Engineer: The target is the DALR anticodon binding domain-containing protein from Actinomadura.

Target sequence: MLVITVDPARVVTGVINEGTAFGRADVPHMDWDDRPRTWRNPGFVVRYAYARAAWTERWAGEMGVPAGEPHIEAEAERCFAERLADLPGRAAQAEREQDPRPFAFCLERLAAAYHDVHEHCPALPKGDEKPGAAHASRVTLARAARVALGNGLTMVGETPRERI

Starting minibinder: MSKKEEIILKAVQKAIDSYPKDFKSSGKPKTFPKPFDTEIDFKNKKYTLKLSNVEAWLIGGQIYKLIVDADIKEIK

Predicted structure:
């Protein structure tokens, strides 16, 4: 018996290619608290991850950092790709069971994983760095995060917002 | 990923591609309960594979995780 795990970049590309169709199911609405706006509030964690991904894409465009071929190298990036892959199954479960919480928890984990990517694997060049393949890859990761988190927020009854 | 794993992955992907595609994922792995044989061309060589106990997880129609039993033989 063999267990073969494909390059996690394929997961990232798959999310982007599916776009608004990624992870879709009729998920019941979630009632996350609006406040407090802290890392201990799971709704805030998810909302902020979406905003962060959207900002990253916008600023990359303004700085001339294009989206490029995804390359998953760091553990944070692998974790993020794994959390992306978890979403469709949890969305289907939430629809089947008429319970949004397994999916909402999966969104929280995805959001936390993207926050780790953003902190440890920045898509935007720092200081005198020149944009390279790694930055372009991470812009693509931000795009996948925006798509997945945006779809997820919408499915649980929220409107994804860049200002939170 | 090893050469053997790449060949197996291509073989299972080929089998999955022969099925009607579903634009909506059920969240369940694609399974092939019966053993089957297939042939794959890889880097100008031909291989026959006997595949069994296949479980494949897909995203965007592409395998990202595969559990399988495989016997591989190069032809020629």
């Amino acid at each position: 018996m063999l267990v073969i795990t494909v390059d996690p970049a394929r997961v990232v590309t798959g999310v982007i290619n599916e776009g608004t169709a990624f992870g879709r199911a009729d998920v019941p609405h979630m009632d996350w608290d609006d406040r407090p706006r802290t890392w201990r509030n799971p709704g805030f964690v998810v909302r902020y991850a979406y905003a962060r991904a959207a900002w990253t894409e916008r600023w990359a465009g303004e700085m001339g950092v294009p989206a490029g071929e995804p390359h998953i190298e760091a553990e944070a990036e692998r974790c993020f790709a794994e959390r992306l892959a978890d979403l469709p199954g949890r969305a289907a479960q939430a629809e089947r069971e008429q319970d949004p919480r397994p999916f909402a928890f999966c969104l929280e984990r995805l959001a936390a994983a993207y926050h780790d990517v953003h902190e440890h694997c920045p898509a935007l060049p720092k200081g005198d760095e020149k944009p390279g393949a790694a930055h372009a890859s991470r812009v693509t990761l931000a795009r996948a995060a925006r798509v997945a988190l945006g779809n997820g927020l919408t499915m649980v009854g929220e409107t994804p917002r860049e200002r939170i | 990923m090893s050469k053997k794993e790449e060949i197996i992955l291509k073989a299972v992907q080929k089998a999955i591609d022969s099925y009607p595609k579903d634009f909506k994922s059920s969240g369940k792995p694609k399974t092939f309960p019966k053993p089957f044989d297939t042939e794959i061309d890889f880097k100008n060589k031909k291989y026959t594979l006997k595949l069994s106990n296949v479980e494949a997880w897909l995203i965007g129609g592409q395998i990202y995780k595969l559990i399988v039993d495989a016997d591989i033989k190069e032809i020629k």

Analyst: Every structure and binding outcome here is computed, not measured.

Engineer: What does S25V+G60A+Y64G+K65Q do to the starting binder, our first template?

Analyst: Computed binding goes down sharply, with no reliable pose. In the template, G60's backbone hydrogen-bonds to target E18, while Y64 pairs its backbone with target V6 and packs against target V11 and A85. Glycine at 64 removes that packing and may loosen the strand, but no edit is isolated.

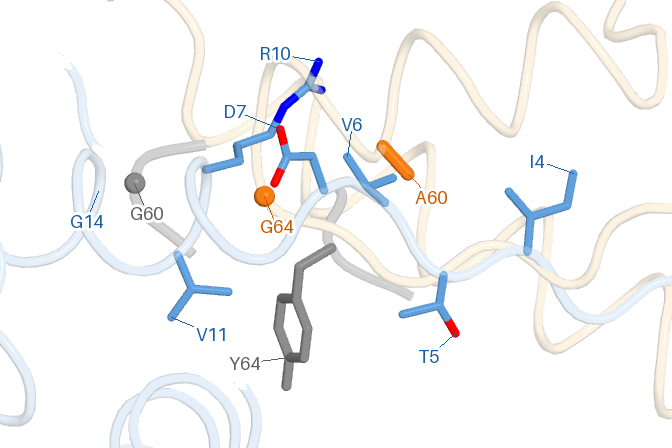
Y64G and G60A overlaid on the earlier pose near target V6, R10 and V11, with old side chains gray, new ones orange and target residues blue. In every panel, a dashed line is a polar contact in that particular model; a bond that most other predictions lack is treated as absent in the text.

Engineer: And M1L+K24M+Y64E+L66K?

Analyst: Predicted affinity decreases steeply, again without a trustworthy pose. Binder Y64 and L66 lie against hydrophobic target residues, V11 and I4 respectively. Burying charges there is plausibly costly, though the other edits may contribute.

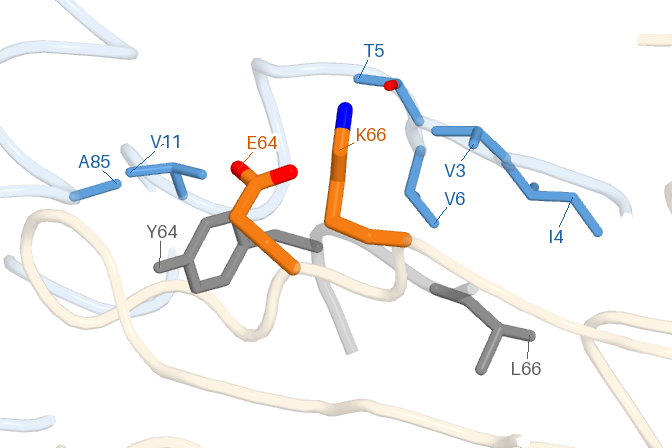
Y64E and L66K overlaid on the earlier pose near target I4, V6, V11 and A85.

Engineer: How about K4I, in the first helix?

Analyst: Computed binding holds about level, so the template stays. The lysine only grazes target L2, and isoleucine finds no lasting contact, suggesting a peripheral position.

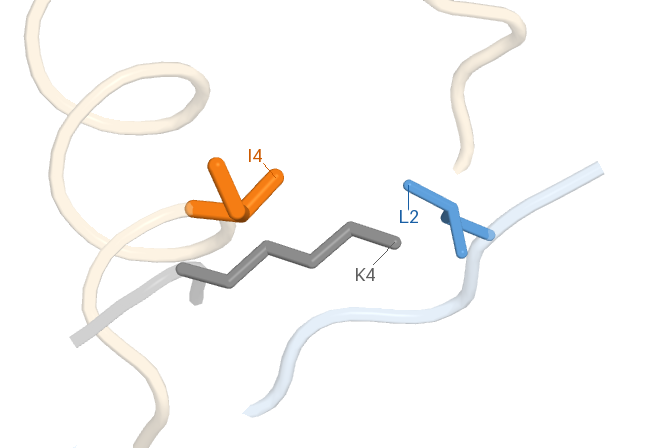
K4I with target L2.

Engineer: What happens with I67N, in the fifth strand?

Analyst: Predicted affinity is essentially unchanged, and I67 remains. Packing against target M1 and V3 fades to light contact. Hydrogen bonds appear from binder Q13 to target R10 and binder S25 to target E18, possibly compensating.

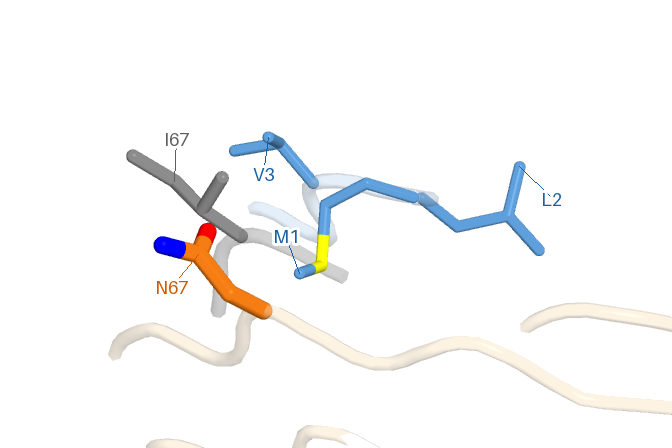
I67N with target M1, L2 and V3.

Engineer: And Y64T?

Analyst: Computed binding goes up, making this the template. Threonine keeps the packing on target V11 but loses target A85 and, in this model, the backbone bond to target V6. Its small, branched side chain favors strands and may fit more easily. The Q13 and S25 bonds appear too, but they brought no net gain with I67N.

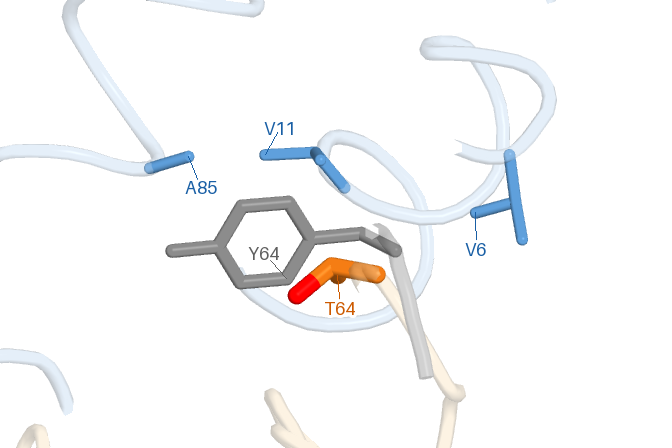
Y64T with target V6, V11 and A85.

Engineer: What about S25Q, in a loop?

Analyst: Predicted affinity increases, and Q25 is carried forward. S25 hydrogen-bonds to target E18 and packs on target P88, whereas glutamine merely brushes target E18 and A21. Binder S26 takes over, bonding to E18 and the backbone of target G23. The shifted loop may sit better, despite lost bonds from binder Q13 to target R10 and binder G60 to target N17.

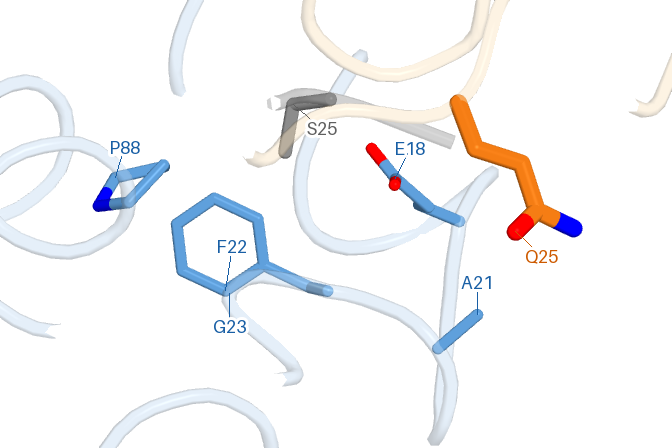
S25Q with target E18, A21, G23 and P88.

Engineer: How does I67L fare?

Analyst: Computed binding goes down a long way, so I67 stays. Isoleucine rests against target M1, while the leucine design has no dependable pose. The contacts don't explain such a response to a conservative edit.

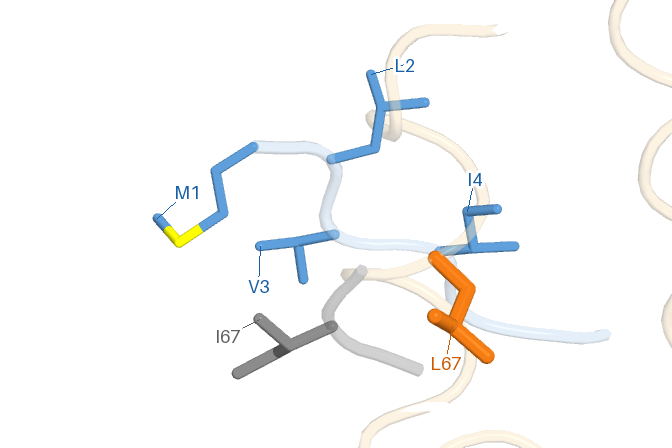
I67L overlaid on the earlier pose near target M1, L2 and V3.

Engineer: And next door, L66F?

Analyst: There is a large decrease in predicted affinity. Phenylalanine retains the backbone bond and packing with target I4 and also reaches target V6. However, binder I8 loses I4, T64 loses its packing on V6, and S26 loses target G23. The ring may crowd its neighbors out.

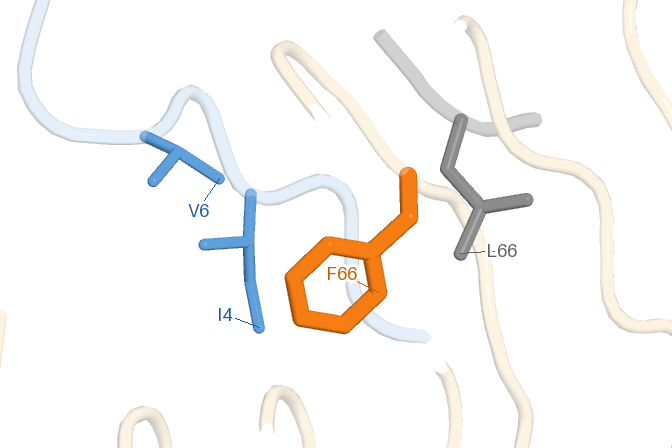
L66F with target I4 and V6.

Engineer: What comes of I8V+G60E+I67Q+D69H?

Analyst: Computed binding goes down heavily, and no convincing pose emerges. In the template, I8 packs on target I4, I67 and D69 meet target M1, and G60 bonds to target E18. Glutamate at 60 could repel E18, but the blame cannot be separated.

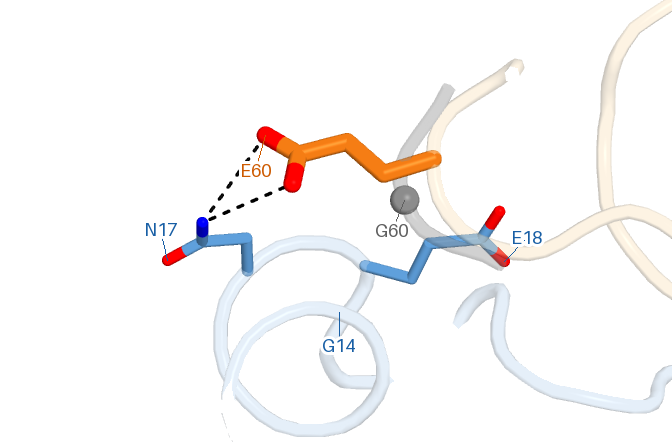
G60E with target G14, N17 and E18.

Engineer: And K65F alone?

Analyst: Predicted affinity decreases greatly. Lysine only skims target V3, I4 and T5. Phenylalanine packs against V3 and T5, but binder I59 loses target A85. Perhaps the added bulk shifts how the binder sits.

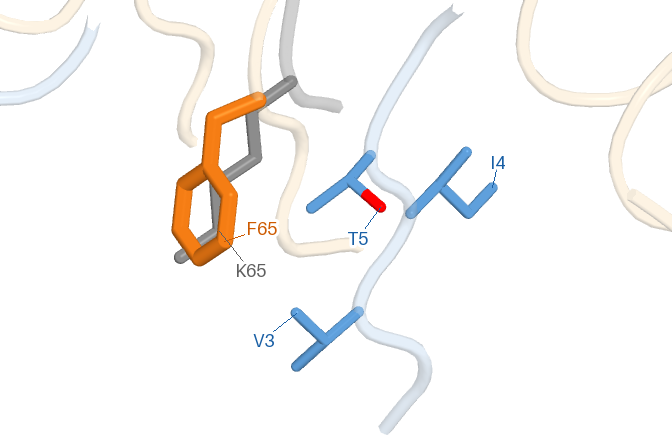
K65F with target V3, I4 and T5.

Engineer: What about Q25H+I59K+I63W+I67V?

Analyst: Computed binding goes far down, leaving the pose uncertain. Binder I59 covers a nonpolar patch of target G14, V15, F22 and A85, which should suit lysine poorly. That is one suspect among these edits, alongside the bulky tryptophan.

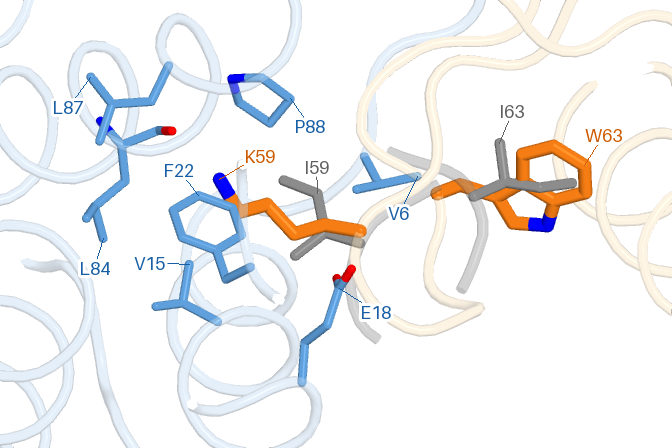
I59K and I63W overlaid on the earlier pose near target V6, V15, E18 and F22.

Engineer: Back in the first helix, L9F?

Analyst: It decreases predicted affinity substantially. Both side chains pack on target V6, and binder M1 gains contact with target I4. The contacts offer no clear cause, though the ring may be too large.

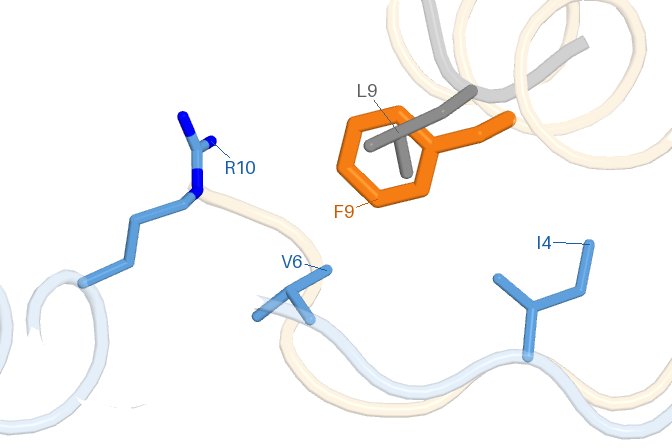
L9F with target I4, V6 and R10.

Engineer: What does I63P do?

Analyst: Computed binding goes up, and P63 joins the template. Both residues make only glancing contact with target V6, so contacts don't explain the gain. Proline might steady the backbone leading into the segment that pairs with the target.

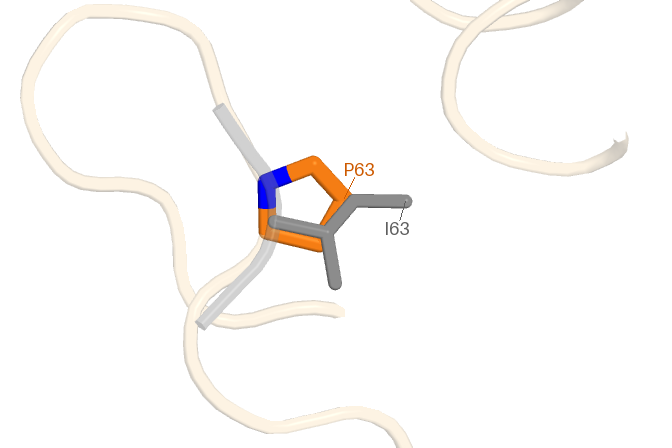
I63P, with no target residue close enough to be drawn.

Engineer: And I67L on this template?

Analyst: Predicted affinity hardly moves, so isoleucine remains. Packing switches from target M1 to target V3, apparently an even trade. The earlier steep drop may reflect the absence of P63, or uncertainty in that prediction.

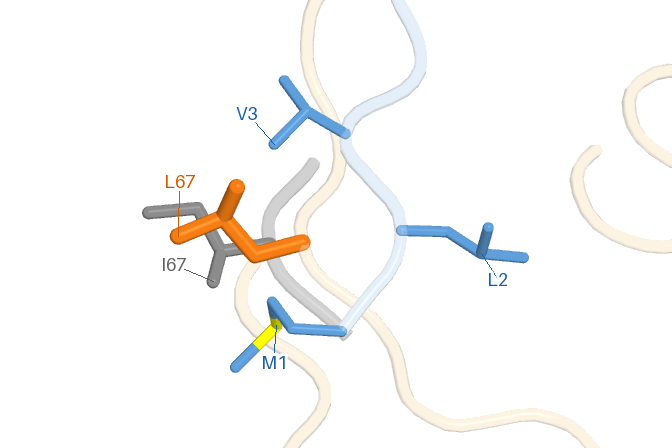
I67L with target M1, L2 and V3.

Engineer: How about E5M?

Analyst: Down goes computed binding, and E5 stays. Either side chain packs against target I4, so the contacts give no reason. Glutamate may better suit a partly exposed helix position.

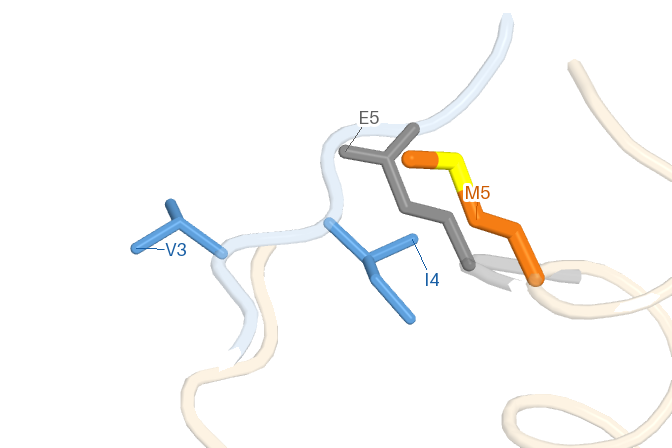
E5M with target V3 and I4.

Engineer: And L9V+K28A+T48S+I67L?

Analyst: Together they increase predicted affinity and become the template. Binder V9 keeps the packing on target V6, and L67 trades target M1 for V3. Position 28 still just grazes target A92, and 48 has no steady contact. Valine may fit where phenylalanine seemed too large, but no edit earns individual credit, and I67L alone was neutral.

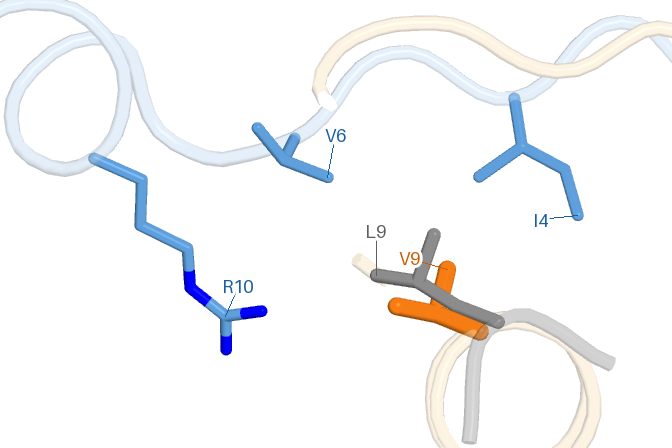
L9V with target I4, V6 and R10.

Engineer: What about I8L?

Analyst: Predicted affinity decreases, so I8 is retained. Both isomers pack on target I4. Isoleucine's branching may fit more snugly, though the contacts don't distinguish them.

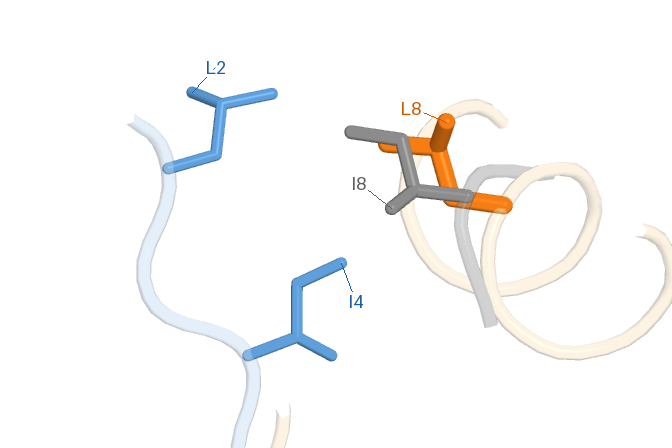
I8L with target L2 and I4.

Engineer: Which design is best overall?

Analyst: The one carrying L9V+S25Q+K28A+T48S+I63P+Y64T+I67L. Its computed binding is far above the start's, with a confidently predicted interface.

Its sequence: MSKKEEIIVKAVQKAIDSYPKDFKQSGAPKTFPKPFDTEIDFKNKKYSLKLSNVEAWLIGGQPTKLLVDADIKEIK

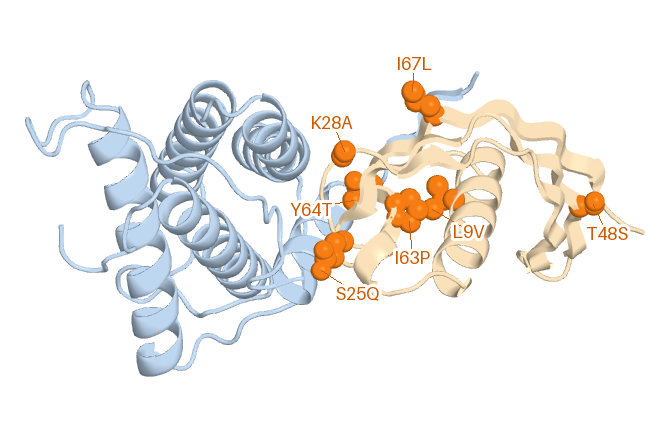
The final complex, with the target pale blue, the binder pale orange and side chains that differ from the start as orange spheres.

Engineer: What does this target want from a binder?

Analyst: The predictions favor a strand paired with the target's N-terminal segment: binder T64, L66 and V68 make backbone bonds to target V6, I4 and L2, while binder D69 bonds to target M1's backbone. They prefer threonine to tyrosine at 64, leucine at 66, lysine at 65 and proline at 63. Position 67 can be more flexible in identity, depending on the template.

From the binder's helix, E5 and I8 cover target I4, and a modest aliphatic residue at 9 covers target V6. Binder I59 supplies a hydrophobic side chain for the patch around target V15, F22 and A85. Target E18 takes hydrogen bonds from binder G60's backbone and from S26, a small polar residue that engages once 25 is glutamine.

The predictions argue against phenylalanine at binder 9, 65 or 66, methionine at 5 and leucine at 8. More tentatively, since these came only in combinations, they disfavor charges at 59, 60, 64 and 66, and glycine at 64.